# Side-chain swaps in a minibinder for NADH-quinone oxidoreductase

The target was NADH-quinone oxidoreductase from the Terrabacteria group.

Target sequence: MGIERERLLETMYELRELGFDRLTMVTAVDRGEYFVLVYRLKSRTLSAGLFVKTKVPRDETQVASVYEVWPAADWQEREVFDLFGIEFLGHPDLRRILLPEEWVGHPLRKDYSDPRVIRRPDYT

Starting binder: DPAELDRRFIEILRKYLERIGEAAEKIEDYSELKREVKEAVSEMESELRKLGFRVKFSFENLLNQ

Folding the sequences together gives this model.
């Protein structure tokens, strides 16, 4: 199901009302001039799943957050922001979650260049 | 070499997360997507562990449904 990004939040509220009560995945693909955001929704009562896809222009990398519809979007939107640099407007705390704050750039972008200074998180 | 370790970390993320994103864009069958994501996550975690990383991704909830 492809949706223009300007209608994304409205449509997501409508899908919530139809019984899609779970957001199970948010991910993105870099297609050069735009990114494709992919959302996976699930309805337990309908025993059904739905993919929602929207395009985000590379030169205007913003889209409405769906956190207010499904709070489970919190970390997944932060992961996408961290890796692709897509800004989720209205997210309560949009900051890096995988890479250190000092990291320069968004590594899953096709135009990503080598960072100058990298701090490795301590994961032991 | 810290720069080499960072480069390998990013290469692993790119390899597997791009694979997951392509699968999510293309695959409509939920059972097939779940299997593809599970396989990719398992391989990615194995490679990251060899570099000393333990990284948990939120899409791993897909694996527990």
């Amino acid at each position: 199901m492809g949706i223009e990004r300007e209608r994304l939040l409205e449509t997501m509220y409508e899908l919530r009302e139809l019984g899609f009560d779970r957001l199970t995945m948010v991910t993105a693909v870099d297609r050069g001039e735009y990114f494709v955001l992919v959302y996976r929704l699930k309805s337990r009562t309908l025993s059904a799943g739905l993919f929602v896809k929207t395009k985000v222009p590379r030169d205007e990398t913003q889209v409405a957050s769906v956190y207010e519809v499904w709070p489970a979007a919190d970390w997944q939107e932060r992961e996408v922001f961290d890796l692709f640099g897509i800004e989720f407007l209205g997210h309560p705390d949009l900051r890096r979650i995988l890479l250190p704050e000092e990291w320069v750039g968004h590594p899953l972008r096709k135009d990503y260049s080598d960072p100058r200074v990298i701090r490795r998180p301590d994961y032991t | 070499d810290p720069a080499e370790l960072d480069r390998r970390f990013i290469e692993i993320l790119r390899k597997y997360l791009e694979r997951i994103g392509e699968a999510a864009e293309k695959i409509e069958d939920y059972s097939e997507l779940k299997r593809e994501v599970k396989e990719a996550v398992s391989e990615m975690e194995s490679e990251l562990r060899k570099l000393g990383f333990r990284v948990k991704f939120s899409f791993e909830n897909l694996l527990n449904q």

All structures and effects on binding were computed, and none was tested by experiment.

## The binder's helices and connecting loops

The first swap was G21T, and its predicted effect was a looser hold on the target. It put a branched side chain into binder helix 1. Neither this variant nor the start had a reliable position on the target, so contacts could not explain the loss.

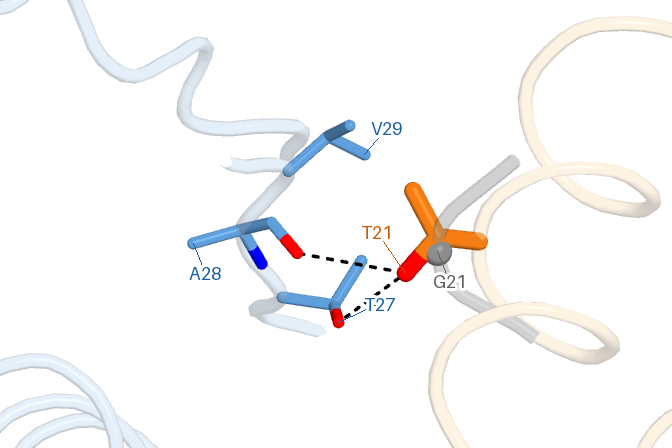
G21T near target Thr27, Ala28 and Val29, with the old side chain gray, the new one orange and target residues blue. Throughout, dashed lines are the polar contacts of just the one model drawn; some don't hold up in repeat predictions, and the text doesn't count them.

The F9L and A24Y variant's modeled grip was looser than the start's. Helix 1 lost one aromatic ring and gained another, and the binder's placement stayed uncertain.

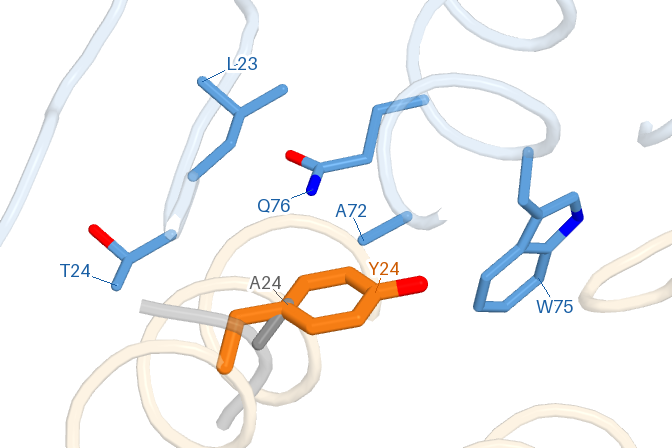
A24Y near target Leu23, Thr24 and Trp75, with the old binder laid onto the new pose.

E22Q and S58H, when placed in the running best, shifted predicted binding unfavorably. They removed a charge from helix 1 and added a ring to helix 3, without yielding dependable contacts.

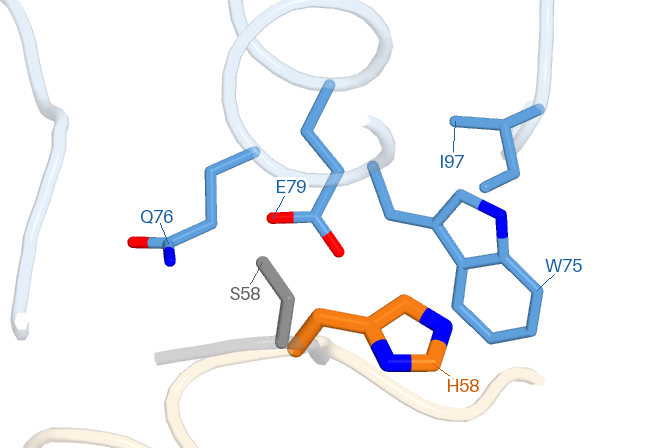
S58H near target Trp75, Gln76 and Glu79.

Modeling I10H, E22K and A24V suggested poorer binding. These swaps altered polarity, charge and bulk along helix 1, but the interface remained too uncertain to interpret.

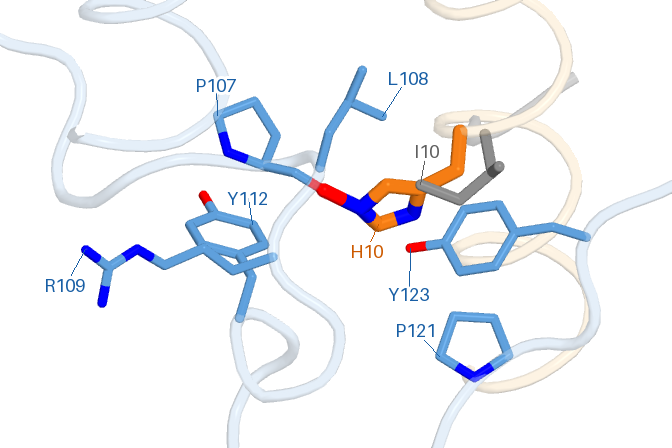
I10H near target Pro107, Leu108 and Tyr112, with the old binder laid onto the new pose.

The next swaps were E28I and G52F, and the predicted hold was looser. Both put hydrophobic side chains into binder loops, and no clear binding mode emerged.

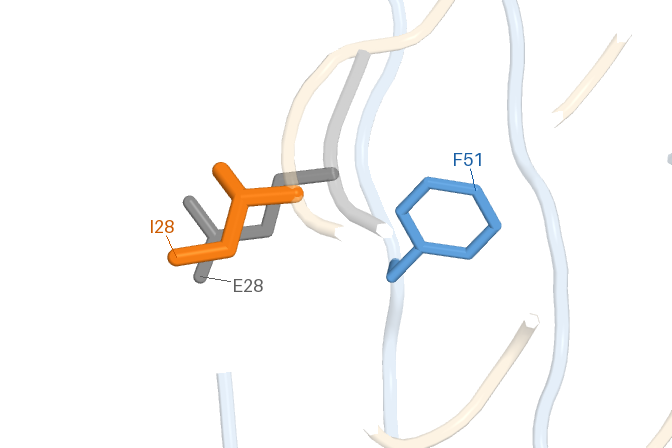
E28I near target Phe51.

The L13R variant's computed grip was looser than before. A charge replaced a hydrophobic side chain in helix 1, again with no trustworthy placement. The start remained the running best.

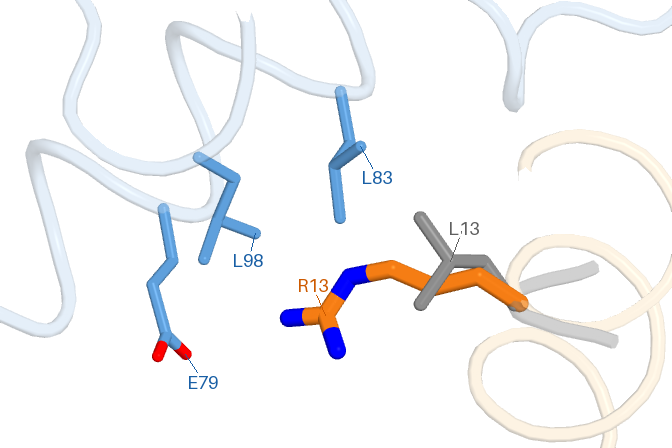
L13R near target Glu79, Leu83 and Leu98.

## The binder's C-terminus

Q65E, when placed in the running best, shifted predicted binding very favorably and was carried forward. The binder now had a well-defined position, in which its Glu65 made a salt bridge with target Arg40, hydrogen-bonded to target Thr24, and rested against both and target Lys42. Glutamate is about the size of glutamine, so matching a negative charge to this basic patch probably explained the gain.

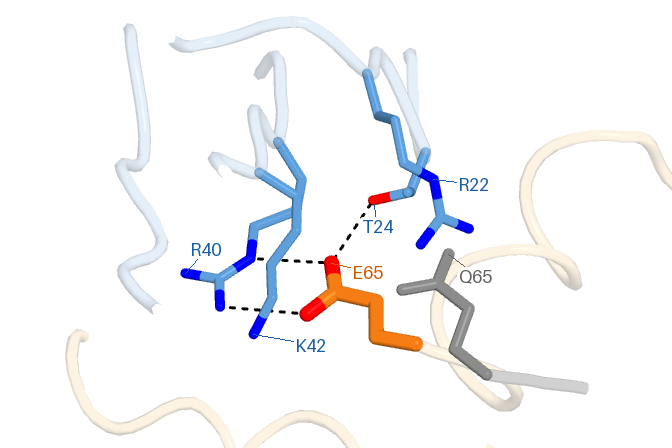
Q65E near target Thr24, Arg40 and Lys42.

## The helix faces along the target

Modeling G21A, S58R and L62V suggested far poorer binding, and the defined placement disappeared. Binder Ser58 had hydrogen-bonded to target Glu79, binder Leu62 had lain against target Met25 and Arg40, and binder Gly21 had grazed the target strand from Thr27 to Val29. Disturbing any of these sites could have been responsible.

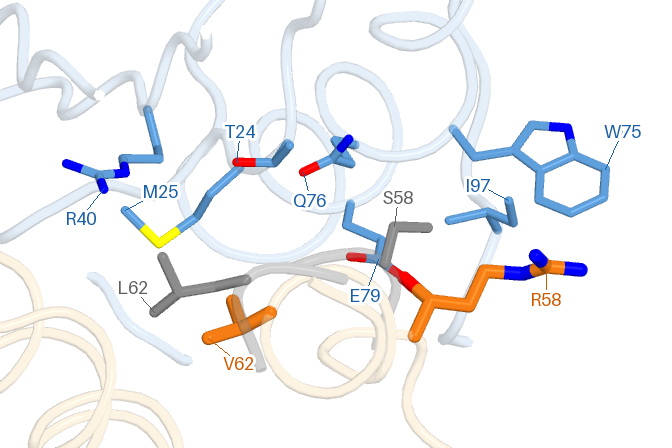
S58R and L62V near target Met25, Arg40, Gln76 and Glu79.

With E18V and S58R, the predicted hold was far looser. Binder Val18, like the glutamate before it, only brushed target Leu108. Binder Arg58 lay against target Trp75, Gln76 and Glu79 but lost the hydrogen bonds to Glu79, while its neighbors Phe57 and Phe59 lost packing contacts. Arginine's bulk may have outweighed any attraction to the nearby acid, although that swap was not isolated.

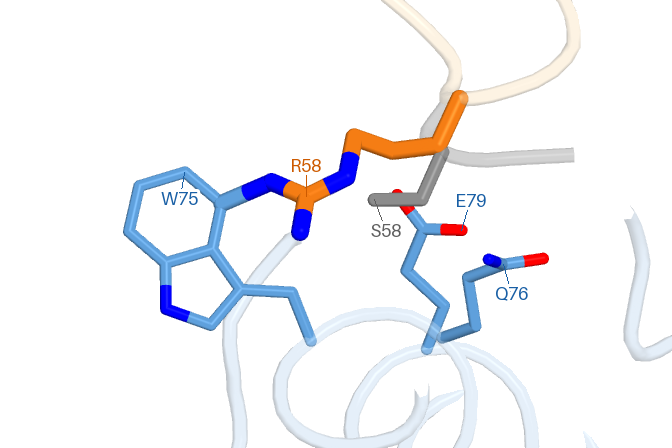
S58R near target Trp75, Gln76 and Glu79.

The G21S variant's modeled grip was looser than the running best's. Where glycine had scarcely touched, binder Ser21 hydrogen-bonded to target Thr27 and the backbone of Ala28. However, binder Ala24 lost contact with target Val38, and binder Glu28 lost its salt bridge with target Lys53. Making room for the new bonds apparently cost more than they returned.

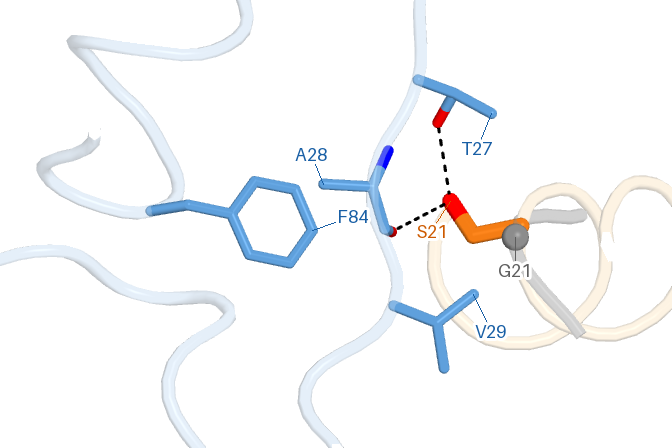
G21S near target Thr27, Ala28 and Val29.

L33E, when placed in the running best, shifted predicted binding very unfavorably. Leu33 in binder helix 2 had packed against target Phe51, whereas the variant could not be placed reliably. A carboxylate is costly to strip of water and was probably a poor partner for that nonpolar ring.

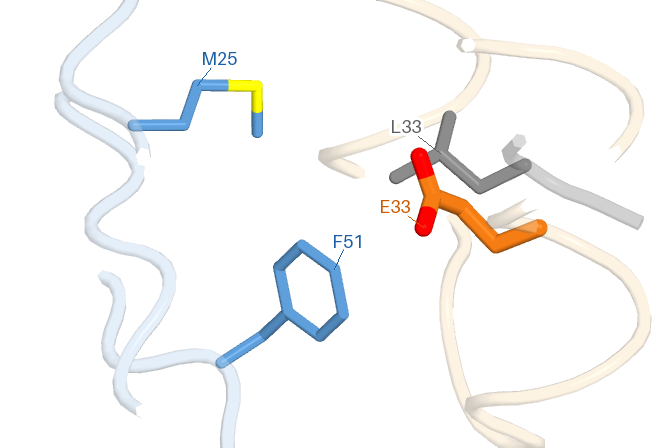
L33E near target Met25 and Phe51.

Modeling P2F, L17A and E65D suggested far poorer binding, with no settled binding mode. Binder Pro2 had made no lasting contact, but Leu17 had met target Leu108, and Glu65 had paired with target Arg40. Shortening those two side chains may have put their partners out of reach, though the three effects could not be separated.

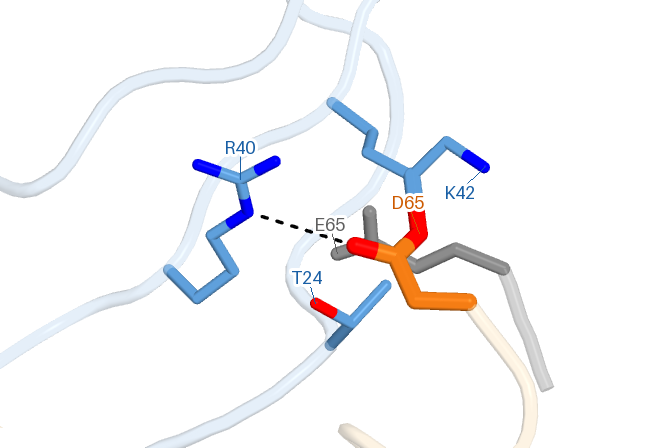
E65D near target Thr24, Arg40 and Lys42.

With E18R and S58G, the predicted hold was tighter, and both joined Q65E in the running best. Binder Arg18 packed against target Leu108, which glutamate had only skimmed. Binder Gly58 gave up serine's side-chain hydrogen bond to target Glu79 but kept the backbone one, and binder Phe59 gained a backbone hydrogen bond to target Gln76.

Elsewhere, binder Ile10 reached target Leu99, while losses included the salt bridge from binder Glu22 to target Arg31. Arginine's length and glycine's smallness may each have improved the fit, but neither was tested alone.

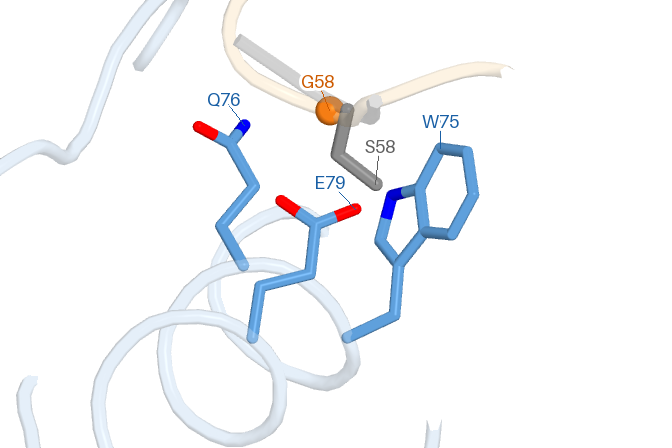
S58G near target Trp75, Gln76 and Glu79.

## The target strand from Thr24 to Val29 and its surroundings

The G21S and N61Y variant's computed grip was far looser than before. Binder Ser21 again bonded to the backbone of target Ala28, but binder Tyr61 hardly reached target Thr24, where asparagine had packed. Binder Leu62 lost its backbone hydrogen bond with Thr24 and its contact with target Met25, and binder Ala24 left target Val38. Both helices seemed less well seated.

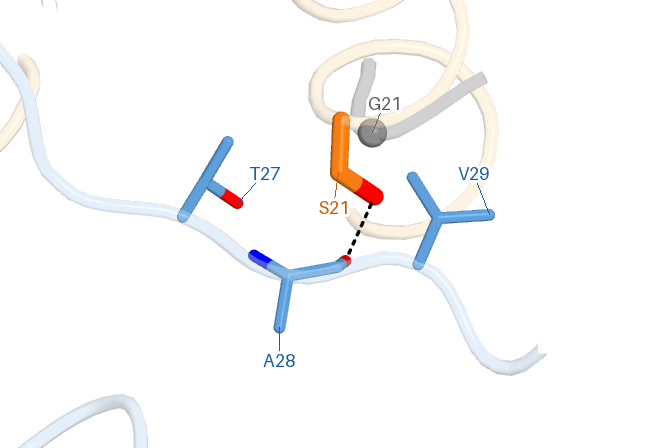
G21S near target Thr27, Ala28 and Val29.

N61Y alone, when placed in the running best, shifted predicted binding very unfavorably. Binder Tyr61 lay against target Thr24 just as asparagine had, so the contacts did not explain the drop. The result did suggest that this swap could account for much of the preceding loss.

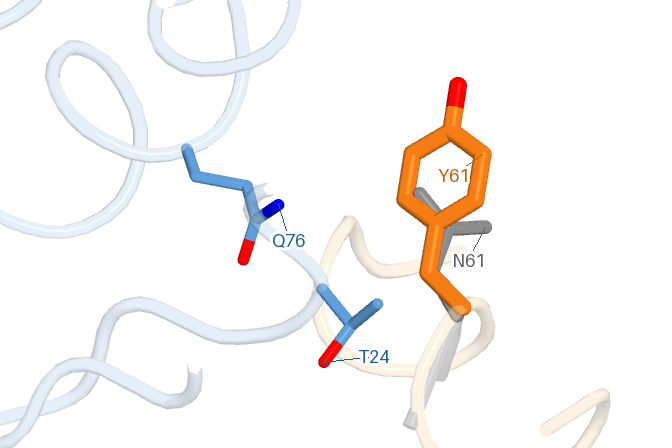
N61Y near target Thr24 and Gln76.

Modeling D6I, L17Y and G21S suggested better binding, and all three were carried forward. Binder Ile6 surrendered aspartate's salt bridge with target Arg116, kept contact with Trp103 and added Pro100. Where binder Leu17 had met only target Leu108, Tyr17 also packed against Glu79, Leu83 and Phe84 and hydrogen-bonded to Thr27 and Glu79. A ring tipped with a hydroxyl plausibly suited this partly nonpolar, partly polar site.

Binder Ser21 bonded to the backbone of target Ala28, and binder Ala24 again lost target Val38. Since G21S alone had been unfavorable in an earlier background, it may have been merely tolerated here.

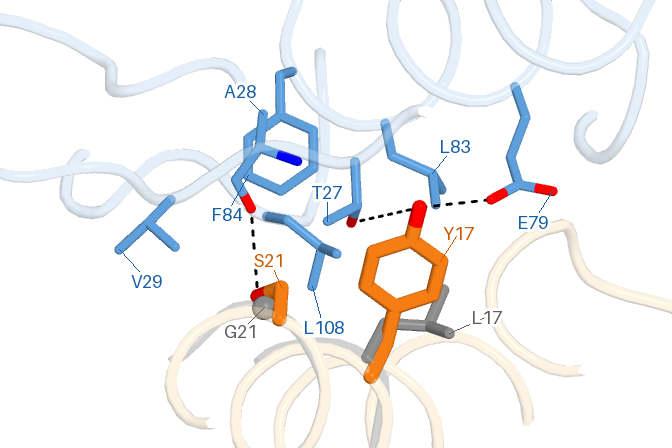
L17Y and G21S near target Thr27, Ala28, Glu79, Leu83, Phe84 and Leu108.

With Y17F and S21M, the predicted hold was far looser, and the placement became uncertain. Phenylalanine lacked the hydroxyl that had linked binder Tyr17 to target Thr27 and Glu79, while methionine put a long side chain where binder Ser21 had sat close to the target strand. Lost hydrogen bonds, crowding or both could have been the cause.

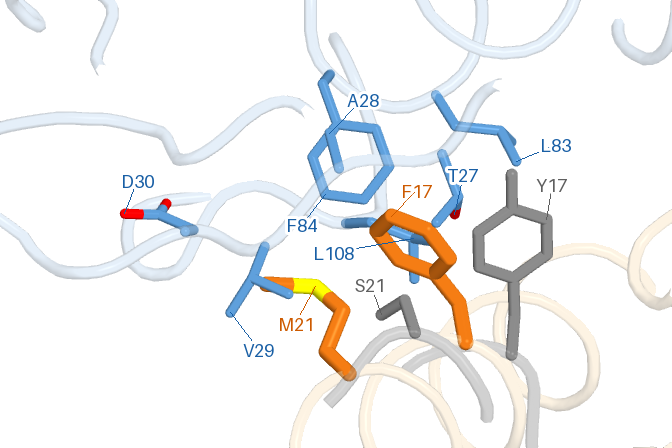
Y17F and S21M near target Thr27, Ala28, Phe84 and Leu108, with the variant laid onto the earlier design's pose.

## The whole interface

The best design carried D6I, L17Y, E18R, G21S, S58G and Q65E. It was predicted to bind far better than the start, through a confidently modeled interface.

Final binder: DPAELIRRFIEILRKYYRRISEAAEKIEDYSELKREVKEAVSEMESELRKLGFRVKFGFENLLNE

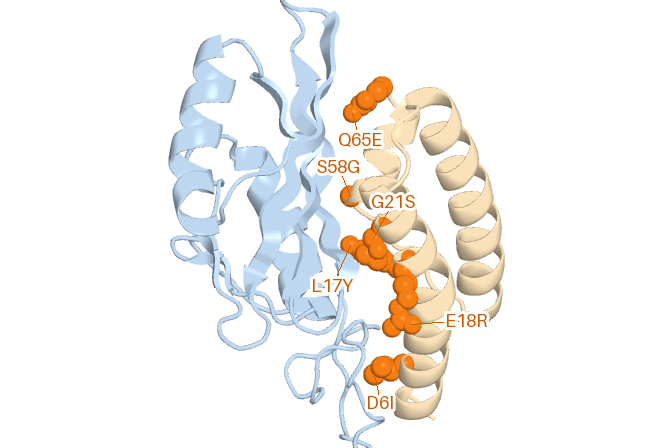
The final complex, with the target pale blue, the binder pale orange and side chains that differ from the start as orange spheres.

The predictions most clearly favored glutamate at binder position 65, facing target Thr24, Arg40 and Lys42. They also favored hydrophobic contact between binder Leu33 and target Phe51. In the final model, binder Phe59 and Leu62 covered target Met25, binder Phe9 and Ile10 met target Leu99, and binder Arg7 paired with target Asp114.

On the evidence of combined swaps, the predictions favored a binder with tyrosine at 17 for both packing and hydrogen bonds, nonpolar isoleucine at 6, a long arginine at 18 and glycine at 58, whose backbone bonded to target Glu79. Position 21 appeared best kept small, as glycine or, alongside Ile6 and Tyr17, serine.

The predictions disfavored glutamate at binder position 33 and tyrosine in place of Asn61. They also went against combinations that put arginine at 58, shortened the side chains at 17 and 65, or removed the hydroxyl at 17 while adding bulk at 21.